# Minibinder mutations against a DUF2487 domain-containing protein from Bacilli

Target sequence: MKWQAKEIDLYLQAKEYVDTAIIPLVPISLEDDFKKTIQVGEFIALFCDELEKQFKGRVFQFPPYTYIKKQNLYGCLEKLIELETYLKKYGFRHVIYLTSDSTWEQTESSITQLIYISAISLEELDKKQITNELSKQVKQLLPMLMNKWQNES

Starting minibinder: MTEMERAERALELQGEVNDVLKRYNARKGPIDEEAYRAFLALEARIRALGDPRLERFYRAMRAIVERRRAQ

Modelled complex:
Amino acid sequence: MKWQAKEIDLYLQAKEYVDTAIIPLVPISLEDDFKKTIQVGEFIALFCDELEKQFKGRVFQFPPYTYIKKQNLYGCLEKLIELETYLKKYGFRHVIYLTSDSTWEQTESSITQLIYISAISLEELDKKQITNELSKQVKQLLPMLMNKWQNES
Amino acid sequence: MTEMERAERALELQGEVNDVLKRYNARKGPIDEEAYRAFLALEARIRALGDPRLERFYRAMRAIVERRRAQ
């Protein structure tokens, strides 16, 4: 399911079963890495769209968390912990942050639910090739997701 | 069928249930009878898979669908 008003009536009826929040982490930088930073954000947004499409029965895609790209993301980490606590209070048993910004690998040691997805270049791919690549990468998460979901019985 | 394969199939079927329910809920007035029949038709496929969570999900959604239809 997606963060759209037209989907909320179904969500409220199915809320015990749509229990996995996914949140893309989208960096902003206007430095000399400006184009690469845009590509990172575009990739993770498309990845989360494909992830929701494959698991739409159980996954809720939230709006992206946007932040200024820095070497140290501890200020962002506090906000992500607050958001995770809030979402779990309201019935999201699993809150998953997804990023293609490698800066998080240096600061993520205290977040167990942050997943790094290595971005690929999309510039030379058509829409079918992009979908195929995203689908392959989304399927690589399935064992981890299934492990989380199986521990609920 | 492996545990992984059954789980993937269950997620696909749950997605199909959601797609049908979105159609059923899109109309505010008279019941969308085509969407209702499509929803009922999913039961046999869900039961054949034998996934307990998917069966609970479908039963919960069916109770809501039938309650609205009765009104």
């Amino acid at each position: 399911m997606k963060w759209q008003a037209k989907e909320i009536d179904l969500y409220l009826q199915a809320k015990e079963y749509v229990d996995t929040a996914i949140i893309p982490l989208v960096p902003i930088s206007l430095e000399d890495d400006f184009k690469k930073t845009i590509q990172v954000g575009e990739f993770i947004a498309l990845f989360c769209d494909e992830l929701e499409k494959q698991f739409k029965g159980r996954v809720f895609q939230f709006p992206p968390y946007t932040y200024i790209k820095k070497q140290n993301l501890y200020g962002c980490l506090e906000k992500l912990i607050e958001l995770e606590t809030y979402l779990k209070k309201y019935g999201f048993r699993h809150v998953i942050y997804l990023t293609s910004d490698s800066t998080w690998e240096q600061t993520e040691s205290s977040i167990t639910q942050l997943i790094y997805i290595s971005a690929i270049s999309l510039e030379e791919l058509d829409k079918k090739q992009i979908t195929n690549e995203l689908s392959k990468q989304v399927k690589q998460l399935l064992p981890m997701l299934m492990n989380k979901w199986q521990n609920e019985s | 069928m492996t545990e992984m394969e059954r789980a993937e199939r269950a997620l696909e079927l749950q997605g199909e249930v959601n797609d049908v329910l979105k159609r059923y809920n899109a109309r505010k007035g008279p019941i969308d009878e085509e969407a209702y029949r499509a929803f009922l038709a999913l039961e046999a496929r869900i039961r054949a898979l034998g996934d307990p969570r998917l069966e609970r999900f479908y039963r919960a959604m069916r109770a809501i669908v039938e309650r609205r239809r009765a009104q």

All structures and effects on binding described here were computed, and none was measured.

## Trial 1: E8W and K22F

E8W with K22F was predicted to be deleterious. In the starting binder's first helix, Glu8 lay against target Leu142, while Lys22 touched target Leu10 and formed a salt bridge with Glu7. Phenylalanine cannot supply that charge pairing, which may have mattered, but the variant could not be placed reliably on the target. The starting design was kept.

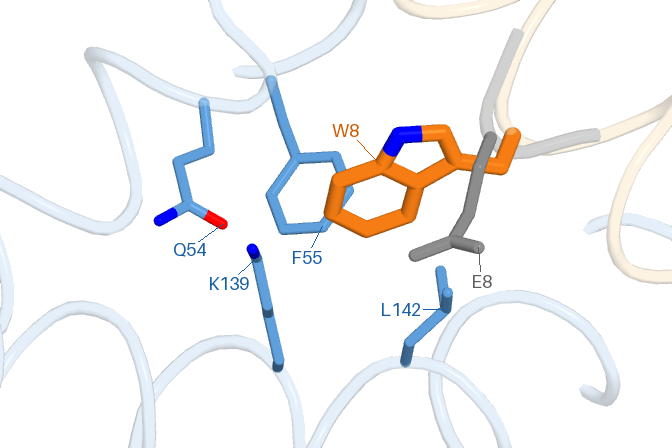
E8W near target Phe55, Lys139 and Leu142, with the old side chain gray, the new one orange and target residues blue. In every panel, a dashed line is a polar contact in that particular model; the discussion ignores those that don't recur across predictions.

## Trial 2: L11W and N25Y

The calculation strongly disfavored L11W with N25Y. Binder Leu11 had nestled among target Phe55, Arg58 and Trp149, whereas Asn25 only grazed target Leu10 and Gln13. No dependable bound structure emerged. Tryptophan may be too bulky for the space leucine filled, though the tyrosine could also be responsible. Both were dropped.

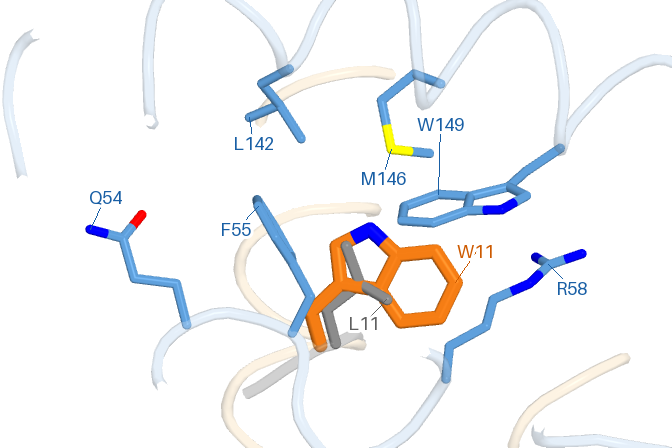
L11W, overlaid on the earlier design's pose, among target Phe55, Arg58 and Trp149.

## Trial 3: N18L and R53W

With N18L and R53W, predicted affinity increased greatly. Binder Leu18 gave up the asparagine's hydrogen bond to the target Lys56 backbone, kept its contact with Leu10 and added Met1 and Gly57.

In the binder's third helix, Arg53 had hydrogen-bonded to the target Tyr17 backbone and formed salt bridges with Asp19 and Glu152, but it also sat near the like-charged Arg58. Trp53 rested against target Tyr17, Asp19, Arg58 and Arg93. Broader packing and relief of charge repulsion plausibly outweighed the lost polar bonds. This became the best design so far.

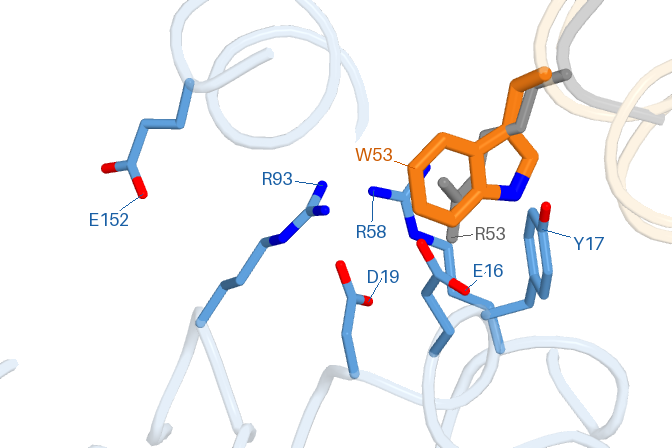
R53W beside target Tyr17, Asp19, Arg58 and Arg93.

## Trial 4: E3R and E8Y

E3R with E8Y was predicted to be beneficial. Binder Tyr8 traded the salt bridge that Glu8 now made with target Lys139 for packing against Phe55 and Lys139, while retaining Leu142. An aromatic ring suits these nonpolar side chains and the hydrocarbon stem of lysine. Binder Arg3 lost the glutamate's hydrogen bond and only brushed target Gln150, so the tyrosine seemed the likelier contributor. Both were carried forward.

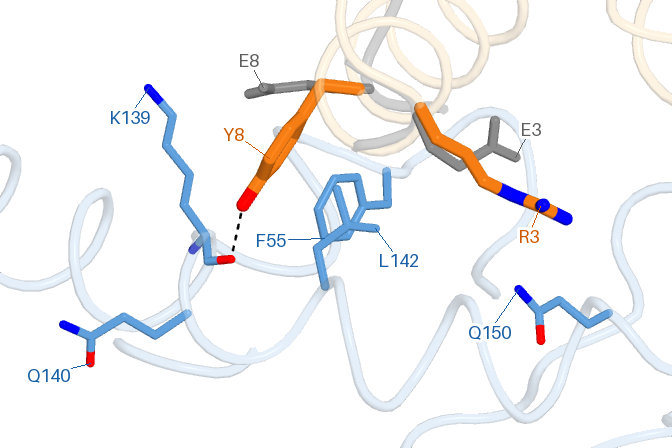
E8Y and E3R with target Phe55, Lys139, Leu142 and Gln150.

## Trial 5: Y8E and F57I

Predicted affinity fell sharply with Y8E and F57I. Glutamate at binder position 8 touched only target Leu142, giving up Phe55 and Lys139. Binder Ile57 still met target Tyr17, as phenylalanine had. Elsewhere, binder Leu18 exchanged target Met1 and Leu10 for Ala14, so the loss may have extended beyond the mutated sites. Neither mutation was kept.

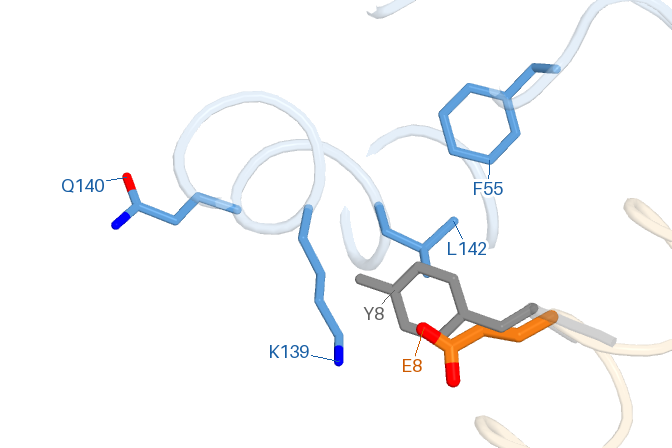
Y8E near target Phe55, Lys139 and Leu142.

## Trial 6: M4E and F57M

The calculation favored M4E with F57M. Binder Glu4 retained target Met146 but lost the methionine's contacts with Leu142 and Pro143, while binder Arg3 gained Met146. Binder Met57 took over from phenylalanine against target Tyr17. Its flexible chain may fit that ring better, but the contacts did not clearly explain the gain. This variant became the best design so far.

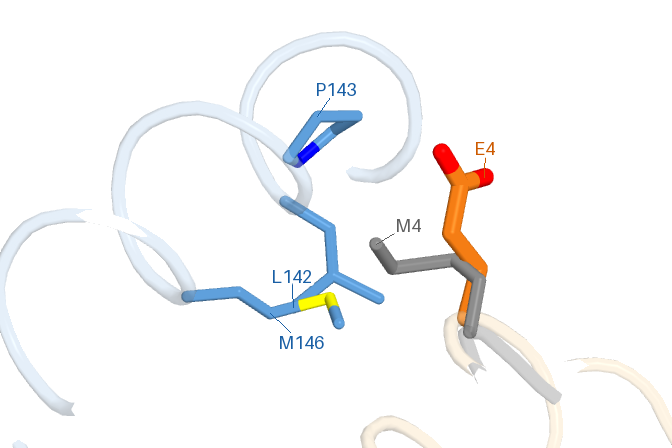
M4E beside target Leu142, Pro143 and Met146.

## Trial 7: Q14I and M57S

Q14I with M57S was predicted to be highly deleterious. Binder Gln14 had hydrogen-bonded to the backbone of target Tyr17 and Gly57, which an isoleucine side chain cannot do. Serine offers little of the nonpolar surface that binder Met57 had presented to target Tyr17. Either loss could have mattered, but the modelled complex was too uncertain to inspect. Both were discarded.

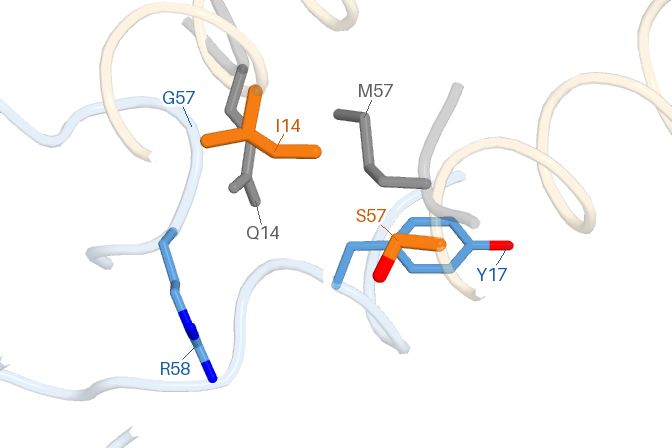
Q14I and M57S with target Tyr17, Gly57 and Arg58.

## Trial 8: M57Y and M61F

M57Y and M61F together lowered predicted affinity substantially. Both rings kept the methionines' partners on the target: Tyr17 for binder position 57, and Gln13 and Ala14 for position 61. However, binder Leu11, Trp53 and Arg56 lost contact with target Arg58, Asp19 and Tyr17, respectively. The bulkier, stiffer side chains may have disturbed the surrounding fit, and the methionines stayed.

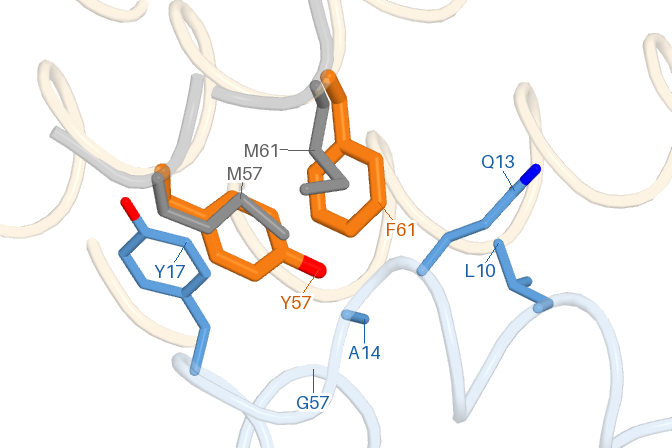
M61F and M57Y near target Gln13, Ala14 and Tyr17.

## Trial 9: R3M and M61E

R3M with M61E was disfavored by the calculation. In the best design so far, Arg3 touched target Met146 and hydrogen-bonded to Gln150, whereas Met3 merely skimmed Met146. Binder Glu61 replaced packing against target Gln13 and Ala14 with a hydrogen bond to Gln13, which apparently did not make up for the losses. Neither was adopted.

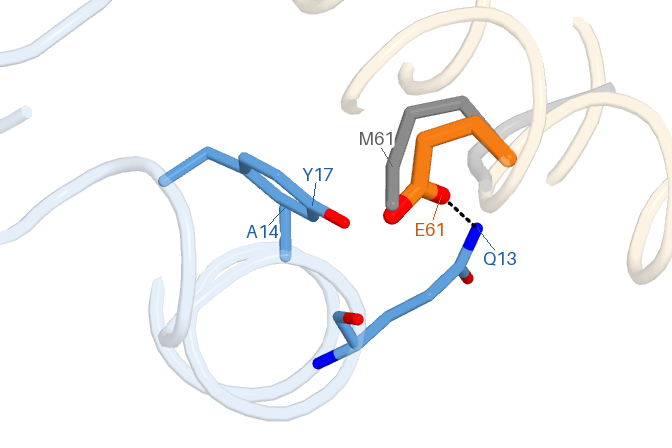
M61E next to target Gln13, Ala14 and Tyr17.

## Trial 10: Y8N and R56L

Predicted affinity decreased with Y8N and R56L. Binder Asn8 reached target Leu142 but not Phe55 or Lys139, and binder Leu56 made only glancing contact with target Tyr17, where arginine had rested. Both replacements were shorter and probably left useful surface uncovered, so the design stayed as it was.

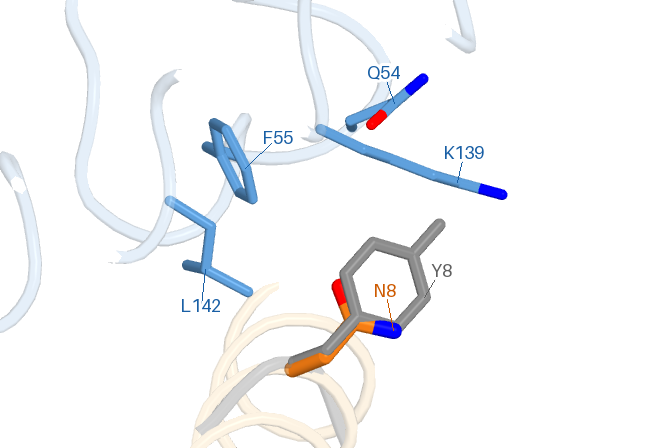
Y8N near target Phe55, Lys139 and Leu142.

## Trial 11: W53R and M57F

Restoring two starting residues through W53R and M57F was predicted to be strongly deleterious. Binder Arg53 regained its hydrogen bond to the target Tyr17 backbone and its salt bridge with Asp19, but again placed positive charge beside Arg58. Binder Phe57 kept target Tyr17, while binder Ala60 lost it. The result was consistent with repulsion at position 53, though it did not isolate that cause. Trp53 and Met57 were retained.

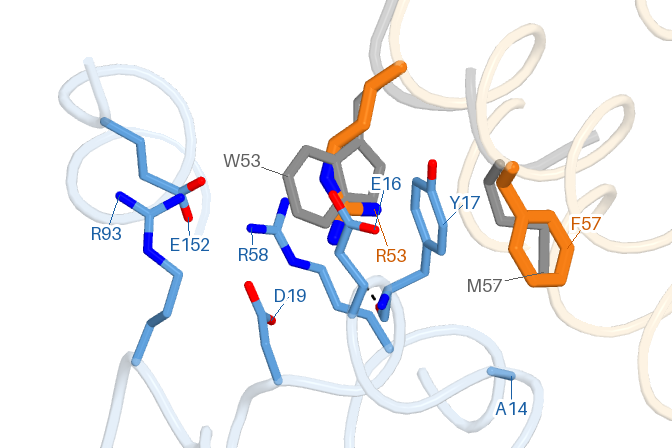
W53R and M57F with target Tyr17, Asp19 and Arg58.

## Trial 12: L18I and A60V

The calculation disfavored L18I with A60V. Binder Ile18 kept target Met1, Leu10 and Gly57, and binder Val60 kept target Tyr17. Elsewhere, binder Arg3 and Tyr8 lost target Met146 and Lys139. Both new residues branch close to the backbone, which suits helices less well, but the direct contacts offered no explanation. The pair was set aside.

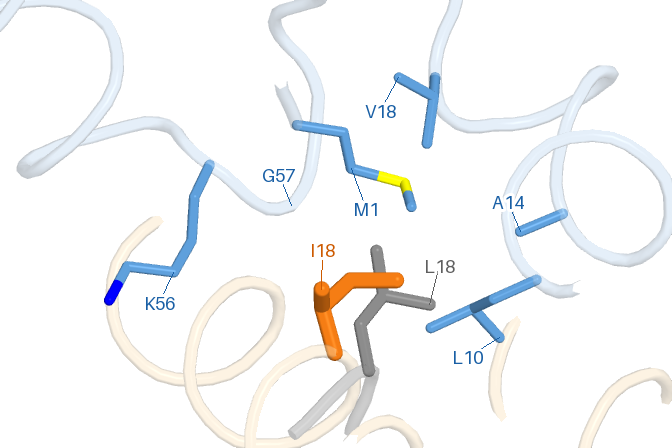
L18I among target Met1, Leu10 and Gly57.

## Trial 13: R3H and Y8I

R3H and Y8I reduced predicted affinity. Binder His3 preserved the hydrogen bond to target Gln150 but lost Met146. Binder Ile8, like glutamate and asparagine before it, held Leu142 without packing against target Phe55 or Lys139. This suggested that position 8 needs reach and shape as well as nonpolar character. Neither change was kept.

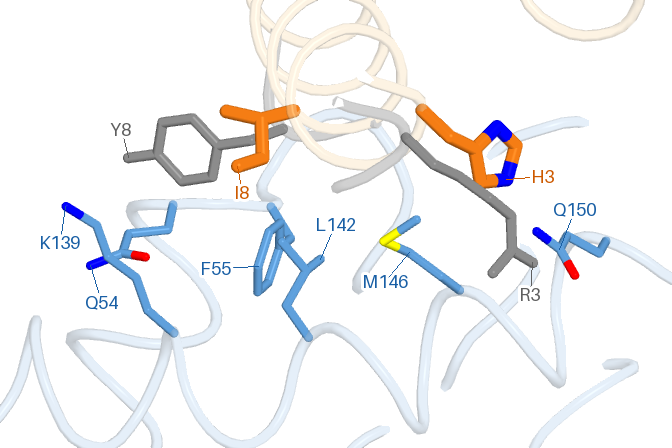
Y8I and R3H near target Phe55, Lys139, Leu142, Met146 and Gln150.

## Trial 14: R3T and L21T

R3T with L21T was predicted to be deleterious. The short binder Thr3 lost the hydrogen bond to target Gln150 and scarcely reached it or Met146. Binder Thr21 still touched target Leu10, though a small polar residue is probably a poorer partner for it than leucine. The best design so far was unchanged.

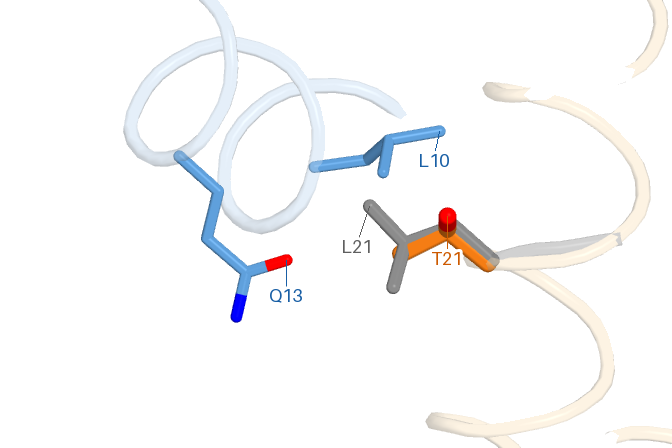
L21T beside target Leu10 and Gln13.

## Trial 15: L18N and I64Q

Predicted affinity dropped steeply with L18N and I64Q. Binder Asn18 kept target Leu10 and hydrogen-bonded to the Gly57 backbone, but lost Met1. Binder Gln64 stayed against target Gln13 and added hydrogen bonds to its side chain and backbone. Polar groups must shed water to form such bonds, so these may have returned less than the nonpolar packing they replaced. Both mutations were dropped.

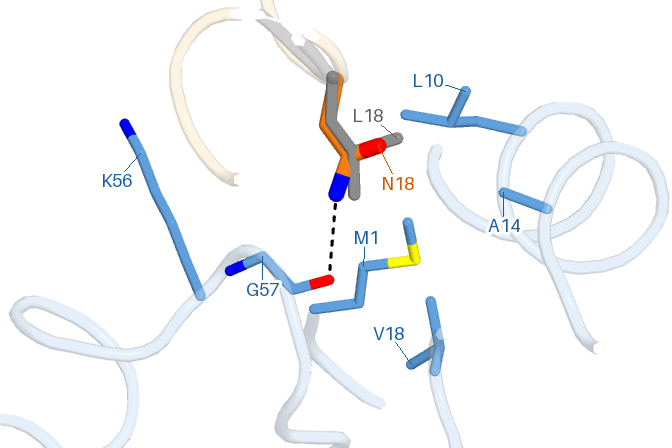
L18N near target Met1, Leu10 and Gly57.

## Trial 16: L18F and W53R

The calculation heavily disfavored L18F with W53R. Binder Phe18 added target Ala14 and Val18 to the leucine's partners, but binder Arg53 again lay close to the like-charged target Arg58. Binder Tyr8 also lost target Phe55 and Lys139. Because W53R had accompanied a large predicted loss in trial 11 too, the effect of phenylalanine itself remained unclear. Neither was carried forward.

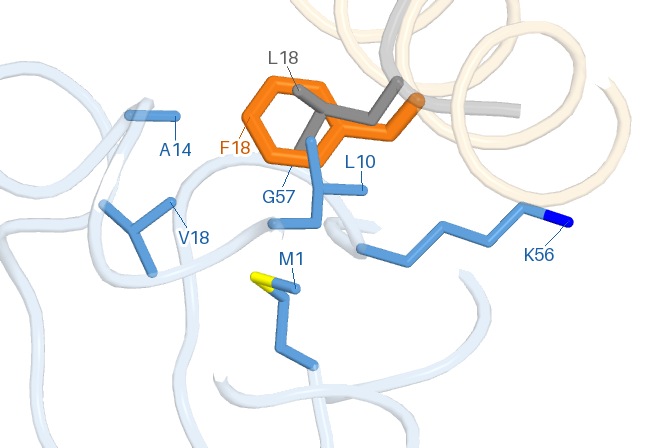
L18F among target Met1, Leu10, Ala14, Val18 and Gly57.

## Trial 17: A7I and K22Y

A7I with K22Y brought a large decrease in predicted affinity. Binder Ile7 kept target Met146 and added Gln150, possibly crowding a space suited to alanine. Binder Tyr22 retained target Leu10 but lost the salt bridge to Glu7. As in trial 1, an aromatic replacement for Lys22 was part of a disfavored pair, and the mutations were discarded.

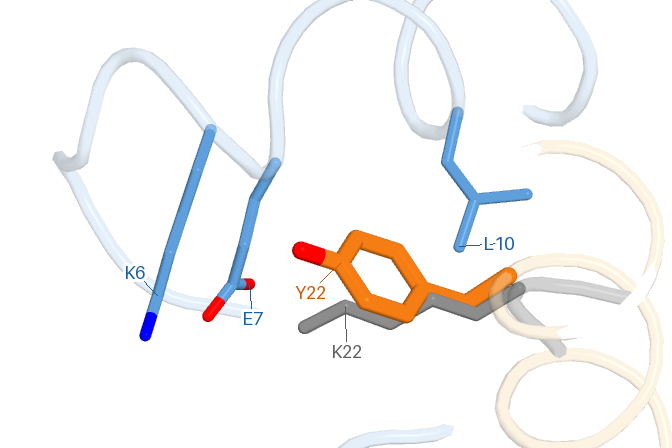
K22Y beside target Lys6, Glu7 and Leu10.

## Trial 18: R56F and A60W

R56F with A60W was predicted to be markedly deleterious. Both binder positions still contacted target Tyr17, and Trp60 added a hydrogen bond to the target Gln13 backbone. Large rings might crowd this surface, but the contacts did not account for the decline. Neither was adopted.

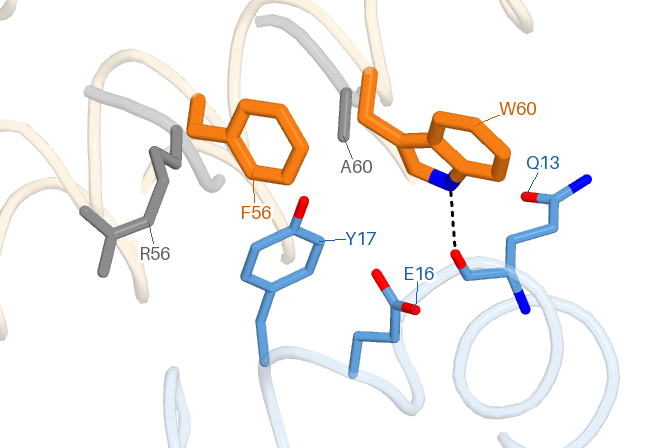
A60W and R56F near target Gln13, Glu16 and Tyr17.

## The final design

The best design overall came from trial 6 and carried E3R, M4E, E8Y, N18L, R53W and F57M. Its predicted affinity was far higher than that of the starting binder, and its interface was modelled with confidence.

Final sequence: MTREERAYRALELQGEVLDVLKRYNARKGPIDEEAYRAFLALEARIRALGDPWLERMYRAMRAIVERRRAQ

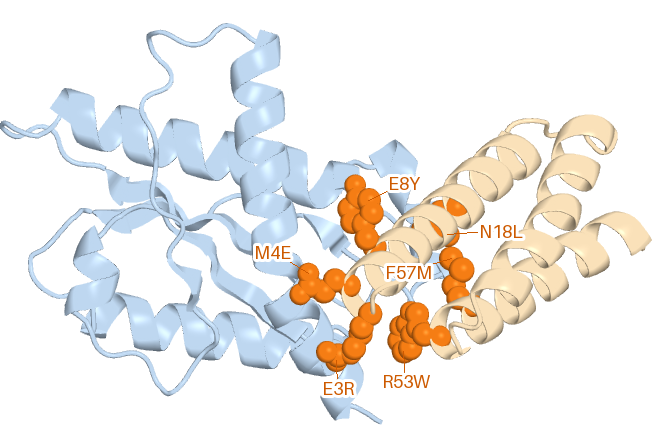
The final complex, with the target pale blue, the binder pale orange and side chains that differ from the start as orange spheres.

## What this target wants from a binder

Since mutations came in pairs, preferences at single positions are inferences. Along the binder's first helix, the predictions favor tyrosine at position 8, spanning target Phe55, Lys139 and Leu142, and leucine at 11, among Phe55, Arg58 and Trp149. Leucines at 18 and 21 cover target Leu10. Binder Ala7 and Glu4 meet target Met146, though glutamate's own contribution is uncertain. The favored polar residues are Arg3, reaching target Gln150, Gln14, bonding to the Tyr17 and Gly57 backbone, and Asp19 and Lys22, pairing with target Lys56 and Glu7.

On the third helix, the predictions favor a broad, uncharged tryptophan at position 53 beside target Tyr17 and Arg58. Binder Arg56, flexible Met57 and small Ala60 also surround Tyr17, while nonpolar Met61 and Ile64 cover target Gln13.

The predictions argue against positive charge at binder position 53, shorter side chains at 3 and 8, and losing the lysine at 22. They also discourage added bulk at 7, 11, 57, 60 and 61, and trading nonpolar packing for hydrogen bonds at 18, 61 and 64.